# Designing a minibinder against a Spo0A C-terminal domain protein

The target is the sporulation initiation factor Spo0A C-terminal domain-containing protein from Eubacteriales.

Target sequence: MTQERIFEELNRIGVPTNVQGRYYIETALDWILRQPGHRYAITKELYPMVAKIYGVTANNVERAIRHAIANAFTRGNVEYLNRYFGYTVDSRKDKPTNSEFLTMVARRLQMKGENQHDPDQQS

Starting binder: MSIEELRKLRKKLQNASPEEALEILEEFNEEYDDEIVEELAEEFEALGSNASREEYQRIIFRFMMFLARLILAIIEAQ

The two are predicted to dock like this:
């Protein structure tokens, strides 16, 4: 199941559980993966969508995701993170933007779990 | 259920013990009567006391994602 893979992958990366940014990231990834091939606008589309679900502002969503990512890169599994951002992240100095993080994680999950894609299952 | 009620349910789940999470799941199942929620409740009960924490957390995660999807569907239908 794609949802279970989201949960496991975020744990391996080191995104802390039980913080608001964790849930926003999970929701964002689920939404992205359900729309293969859709180019989303993170500020105009993704943040407002998540904000509506949780009853918060888009700015709160952006900030919470940023903090969750920062926590993962400060405390997290450096070796595993370098696999995602090998040539983009140089020795833990450069943290990805929210967009870079979400894009890379979603892309990796799609490559590992192709069998969950069925766009005709909407209803 | 209203969007506000669904949001409150998700907040309860965020810090719920396994026992609290099961109570929330069963209460929702009785009121909403959804096939996905029924399956989650049955999976949760089938785990029993021998299940690992990860097994419980996976079910709780799936329920929280179900609620998030439901809220979004309601918003988009309005």
């Amino acid at each position: 199941m794609t949802q279970e893979r989201i949960f496991e992958e975020l744990n391996r990366i080191g995104v802390p559980t039980n913080v608001q940014g964790r849930y926003y990231i999970e929701t964002a990834l689920d939404w992205i993966l359900r729309q293969p091939g859709h180019r989303y606008a993170i500020t105009k589309e993704l943040y407002p969508m998540v904000a509506k679900i949780y009853g918060v502002t888009a700015n709160n969503v952006e900030r919470a995701i940023r903090h969750a990512i920062a926590n993962a890169f400060t405390r997290g599994n450096v070796e595993y993170l370098n696999r995602y951002f090998g040539y983009t992240v140089d020795s833990r100095k450069d943290k990805p933007t929210n967009s870079e993080f979400l894009t890379m994680v979603a892309r990796r999950l799609q490559m590992k779990g192709e069998n969950q894609h069925d766009p005709d299952q909407q209803s | 259920m209203s969007i506000e009620e669904l949001r409150k349910l998700r907040k309860k789940l965020q810090n719920a013990s396994p026992e609290e999470a099961l109570e929330i799941l069963e209460e929702f199942n009785e009121e909403y009567d959804d096939e996905i929620v029924e399956e989650l409740a049955e999976e949760f009960e089938a785990l029993g006391s021998n299940a690992s924490r990860e097994e419980y957390q996976r079910i709780i995660f799936r329920f929280m994602m179900f609620l998030a999807r439901l809220i979004l569907a309601i918003i988009e239908a309005q």

Every structure and binding outcome here is computed, and none comes from an experiment.

## Helix 4 and its charged neighbours

Q: Could L9I+R58K give the binder a tighter predicted hold on the target?

A: Yes, a tighter hold. On binder helix 4, K58 keeps the arginine's salt bridge to target E8 and its contact with target F7, and also reaches target E4. Lysine may fit this acidic patch better, though I9, on helix 1 and without lasting target contact, could contribute too. This candidate becomes the working design.

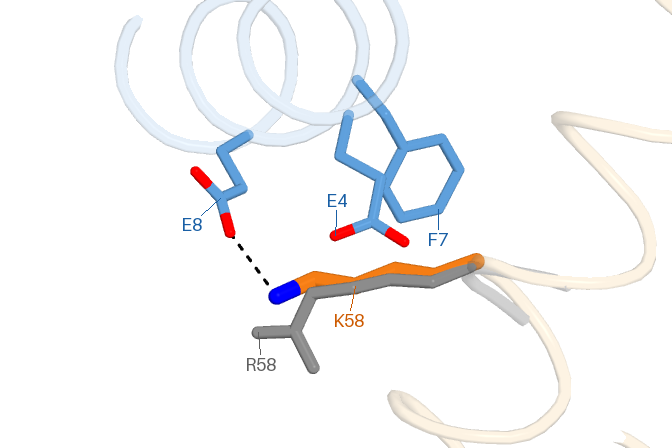
R58K beside target E4, F7 and E8, with the old side chain gray, the new one orange and target residues blue. Throughout, dashed lines are the polar contacts of just the one model drawn; the discussion ignores those that don't recur across predictions.

Q: Is predicted binding preserved, improved, or reduced following F61R+A68F?

A: Greatly reduced, with no reliable bound arrangement. Binder F61 had rested against target Q3, I6, F7 and E26, while A68 grazed target T27, I53 and Y54. Charge at the first site or crowding at the second could be responsible.

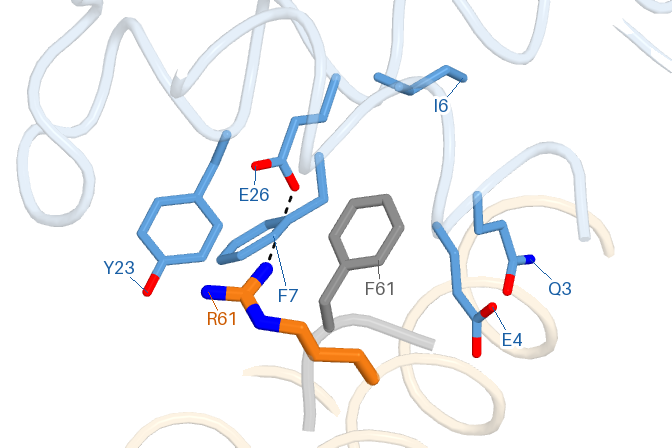
F61R with target Q3, I6, F7 and E26.

Q: Does K58R+M65A+R69V+I71F impair modelled binding?

A: Yes, severely, and the binder's placement becomes uncertain. The mutations shorten M65, which lay across target Q3, E26, T27 and D30, and remove R69's charge beside target D30. They also enlarge the residue touching target I53 and restore arginine at 58, so no single cause stands out.

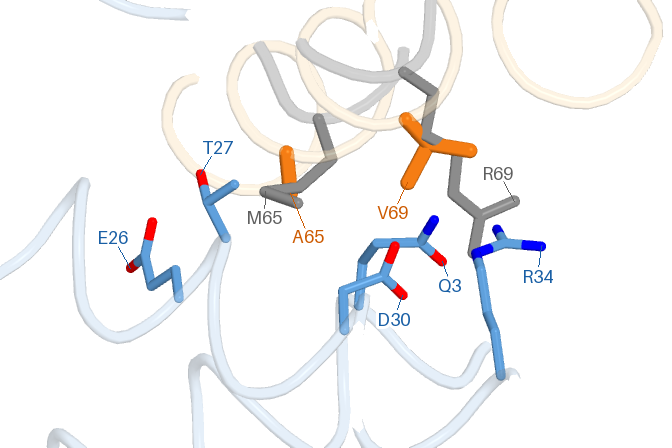
R69V and M65A near target E26, T27, D30 and R34.

Q: True or false: R7Q+K58R+F61R+L72E strengthens predicted binding.

A: False; it gets much weaker. Binder Q7 retains hydrogen bonds to the backbone of target K52 and I53, and R61 and E72 form salt bridges with target E26 and R34. But contacts with target I6, M49 and G55 disappear, along with those of binder Q57 and R62. The new ion pairs apparently cannot repay the lost packing.

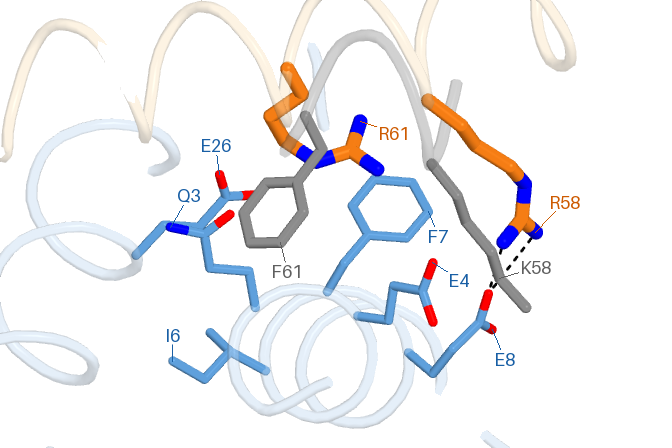
F61R and K58R with target F7, E8 and E26.

Q: Could K58R+F61E+R62H+A68H tighten the modelled hold?

A: No, it is far looser, without a dependable pose. Binder 61 becomes acidic where it faced target E26, position 62 gives up the arginine paired with target E4, and 68 grows bulkier. Any of these might hurt.

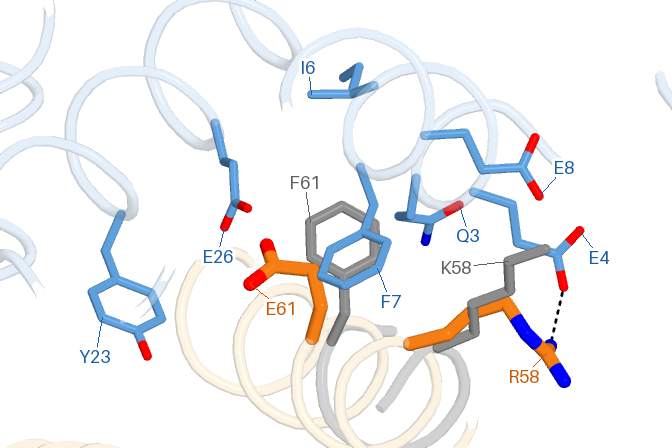
F61E and K58R near target F7, E8 and E26.

Q: After Q14K+R69D, is predicted binding preserved, improved, or reduced?

A: Sharply reduced. Binder K14, on helix 1, still touches target Y23. At binder 69 the charges trade roles: arginine paired with target D30 and sat near the like-charged R34, whereas aspartate pairs with R34 and faces D30. That exchange may be unfavorable, although K14 could share the blame.

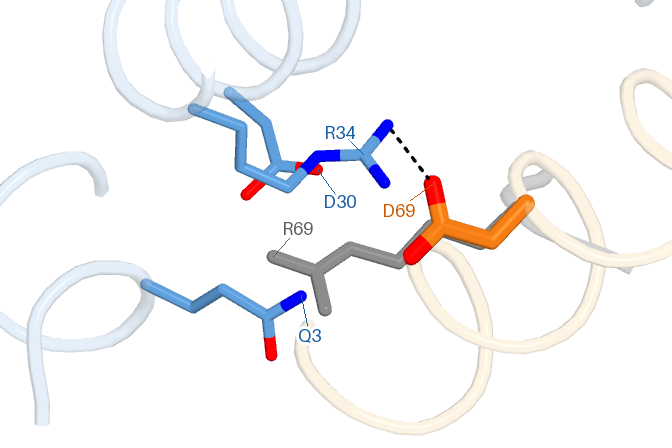
R69D with target D30 and R34.

## The beginning of helix 4

Q: Is K11H+E54T+Q57E+R62A expected to impair binding?

A: No, predicted binding improves. Binder T54 removes a negative charge near target E8 and lightly touches target F7 and N11. Binder E57 keeps contact with F7 and adds a hydrogen bond to T17 in a target loop. Binder A62 forfeits the salt bridge to target E4, and H11 makes no persistent contact.

Meanwhile, binder F61 leaves target Q3 and I6 and gains T17 and Y23. Less repulsion and a reseated helix plausibly explain the gain, but no mutation is tested alone. All four enter the working design.

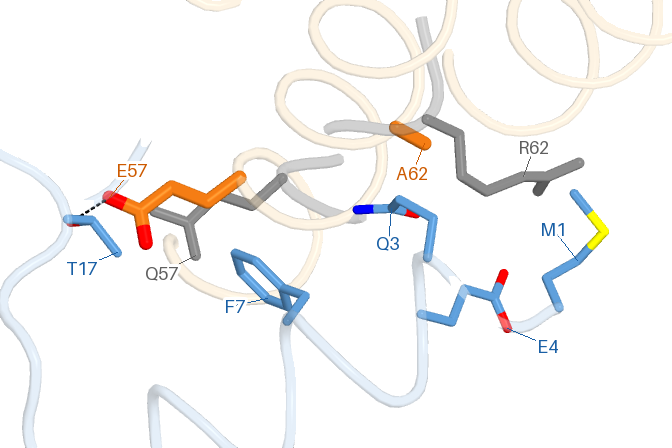
Q57E and R62A with target E4, F7 and T17.

Q: True or false: R10A+Q14M+T54V+F61S strengthens modelled binding.

A: False; it is essentially unchanged. Binder S61 gives up the ring's contacts with target T17, R22 and Y23, but hydrogen-bonds to target Q3 and E26. Binder V54 settles against target F7, while M14 and the backbone-bonding H11 join A10 at target Y54. These gains may offset the missing ring, which is evidently dispensable in this combination. The working design stays as it is.

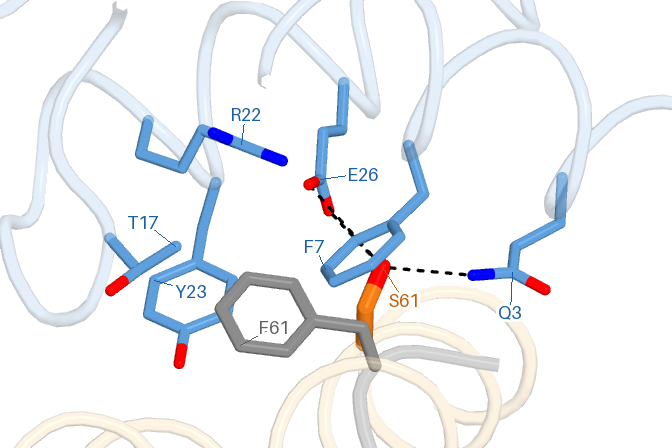
F61S with target Q3, F7, Y23 and E26.

Q: Could E57K+K58T+A68K+I71L give a tighter predicted hold?

A: No, a much looser one, with no trustworthy pose. The binder loses the side chains that bonded to target T17 and E8. A long, charged K68 may also fit poorly where alanine sat near target I53 and Y54, beside the reshaped residue 71.

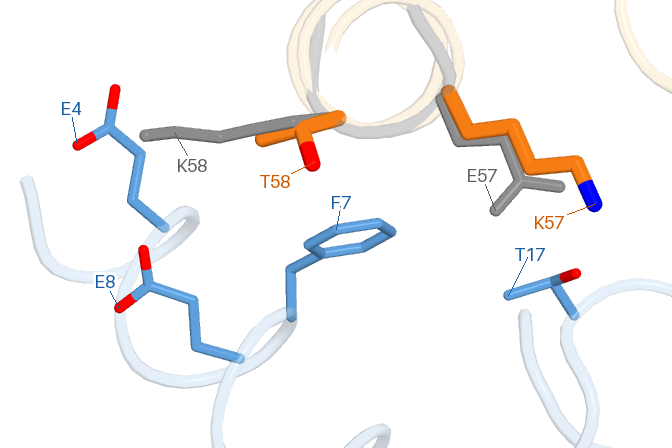
K58T and E57K, laid onto the earlier design's pose, with target E4, F7, E8 and T17.

## Helix 1 and the later turns of helix 4

Q: Is modelled binding preserved, improved, or reduced by R7E+R53E+M65G+I75L?

A: Heavily reduced, and no convincing complex emerges. Binder R7 had hydrogen-bonded to the backbone of target K52 and I53, and glutamate lacks its donor groups. Glycine removes M65's packing and may destabilize helix 4. Binder I75 had touched target K52, while R53 had no regular partner.

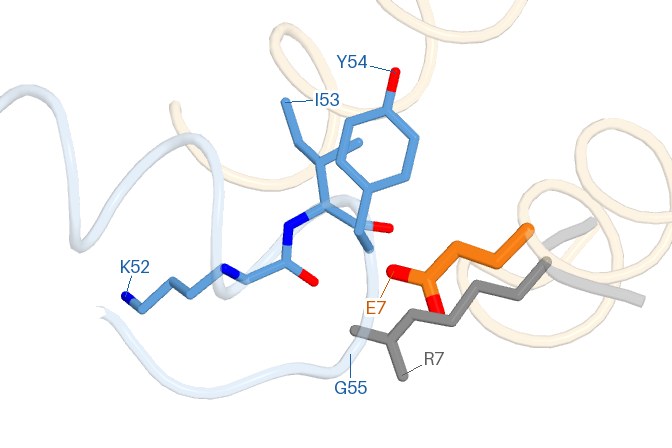
R7E with target K52, I53, Y54 and G55.

Q: Does T54S+L72K impair predicted binding?

A: Yes, badly, although the contacts hardly change. Binder S54 still skims target F7, and K72 lies against target M49 and I53 as leucine did. A charge probably suits those nonpolar neighbours poorly, consistent with the earlier candidate carrying L72E.

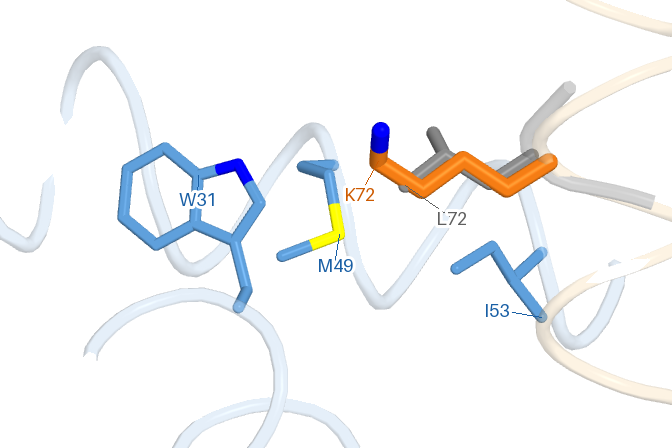
L72K with target W31, M49 and I53.

Q: True or false: R10K+A62S+M65A+R69K strengthens computed binding.

A: False; it gets far weaker. Binder K10 gains a hydrogen bond to target Y54, S62 brushes target E4, and K69 forms a salt bridge to target D30, which R69 no longer makes in the working design. However, binder A65 cannot reach target E26, T27 or D30. That lost coverage is the likeliest cost.

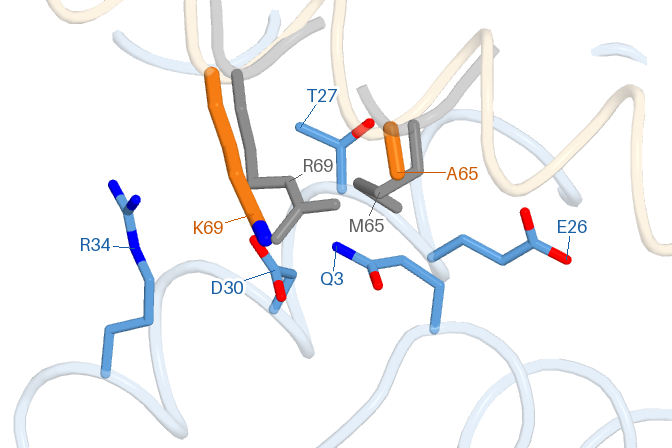
M65A and R69K with target E26, T27, D30 and R34.

Q: Could R7F+R53K+F61E+L72E tighten the predicted hold?

A: No, it loosens drastically, and the pose is unresolved. Phenylalanine at binder 7 cannot replace arginine's hydrogen bonds to the target backbone. Acids at binder 61 and 72 occupy sites that faced target E26 and the nonpolar M49 and I53. Each seems a greater risk than the conservative change at 53.

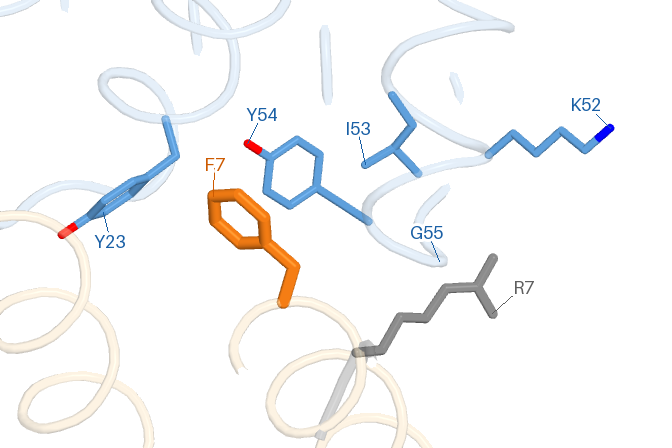
R7F with target K52, I53, Y54 and G55.

## The exposed face of helix 4

Q: With K58E+I71L, is predicted binding preserved, improved, or reduced?

A: Strongly reduced. Binder E58 still touches target F7, but the salt bridge gives way to like charges near target E4 and E8. Binder L71 keeps its contact with target I53, while R7 slips off target Y54. Repulsion at 58 is the most natural explanation.

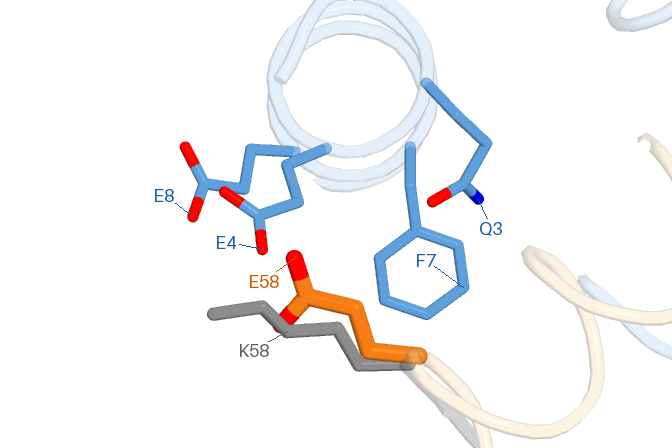
K58E with target E4, F7 and E8.

Q: Does K58Y+R69N impair modelled binding?

A: Yes, greatly. Binder Y58 lies against target E4 and F7 but cannot form the salt bridge to E8. Binder N69 hydrogen-bonds to target D30, and F61 shifts from target T17 and Y23 toward Q3. This suggests that packing at 58 cannot substitute for positive charge, though N69 may also matter.

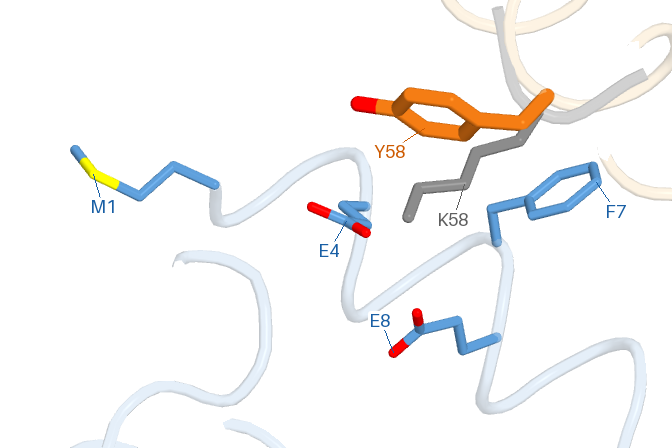
K58Y with target E4, F7 and E8.

Q: True or false: M65T+A68F is predicted to strengthen binding.

A: False; it becomes much weaker, with no credible pose. Threonine is probably too short to span target Q3, E26, T27 and D30 as binder M65 did. Phenylalanine at binder 68 may crowd target T27, I53 and Y54.

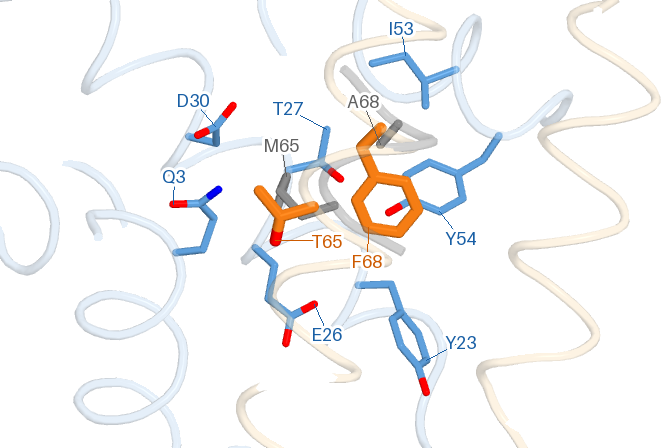
M65T and A68F with target E26, T27, D30, I53 and Y54.

Q: Could E57M+A62Q give a tighter modelled hold?

A: No, a far looser hold. Binder M57 keeps target F7 but loses target T17 and its hydrogen bond. Binder Q62 meets target E4, where alanine only grazed Q3. The missing bond or the added bulk could explain the drop.

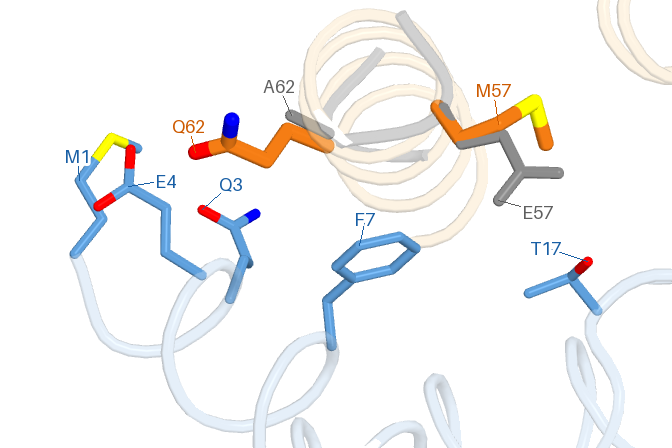
E57M and A62Q with target Q3, E4, F7 and T17.

Q: Is predicted binding preserved, improved, or reduced following R7K+R10H+R53A+F61I?

A: Reduced by a wide margin, leaving the pose in doubt. Both binder arginines that touched target Y54 are replaced, along with the noncontacting R53. Isoleucine at 61 offers neither phenylalanine's broad face nor serine's hydroxyl, which may add to the loss.

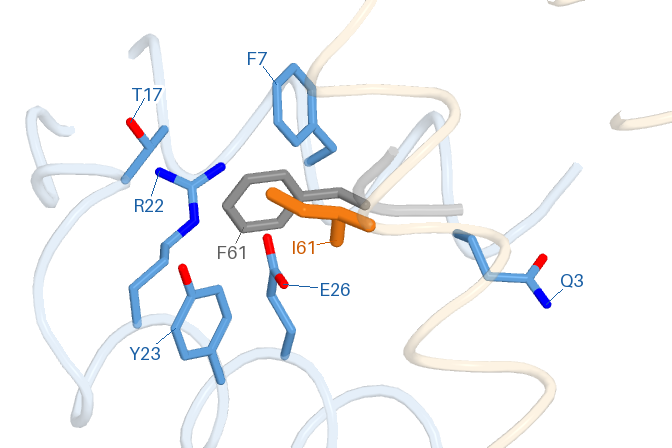
F61I with target F7, T17, R22, Y23 and E26.

Q: Does T54Y+K58I+F61I+A62L impair computed binding?

A: Yes, profoundly, and the binder finds no well-defined position. It loses the lysine paired with target E8 and the ring at 61, while small residues at 54 and 62 become large. Nonpolar bulk seems a poor match for the surface around target E4 and E8.

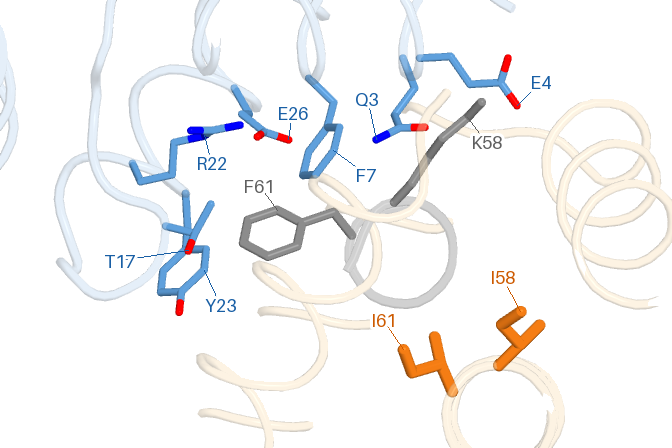
F61I and K58I, laid onto the earlier design's pose, with target E4, F7, Y23 and E26.

## The complete interface

The best design carries L9I+K11H+E54T+Q57E+R58K+R62A. Its predicted binding is far better than the starting binder's, and its interface is modelled with confidence.

Final binder: MSIEELRKIRHKLQNASPEEALEILEEFNEEYDDEIVEELAEEFEALGSNASRTEYEKIIFAFMMFLARLILAIIEAQ

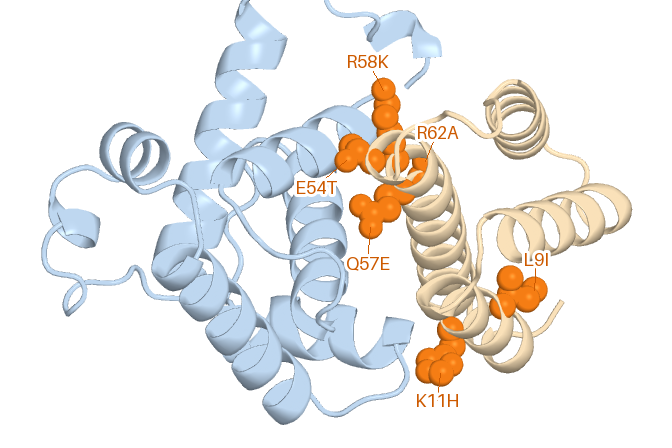
The final complex, with the target pale blue, the binder pale orange and side chains that differ from the start as orange spheres.

## What this target wants

Because mutations came in groups, the preferences at individual positions are inferences. Around target E4, F7 and E8, the predictions favor lysine at binder 58, a small uncharged residue at 54, alanine at 62, and glutamate at 57 to reach target T17.

In the middle of helix 4, they favor a long M65 across target E26, T27 and D30, a small A68, and M64 against target Y23. Phenylalanine suits binder 61, though serine is tolerated alongside other changes. Farther along, they favor keeping R69 and the nonpolar I71, L72 and I75 beside target M49, K52 and I53. On helix 1, they favor R7 bonding to the backbone of target K52 and I53.

The predictions disfavor losing the positive charge at binder 58, placing charge at 61 or 72, shortening 65 and enlarging 68. New salt bridges do not rescue the candidates that sacrifice packing to gain them.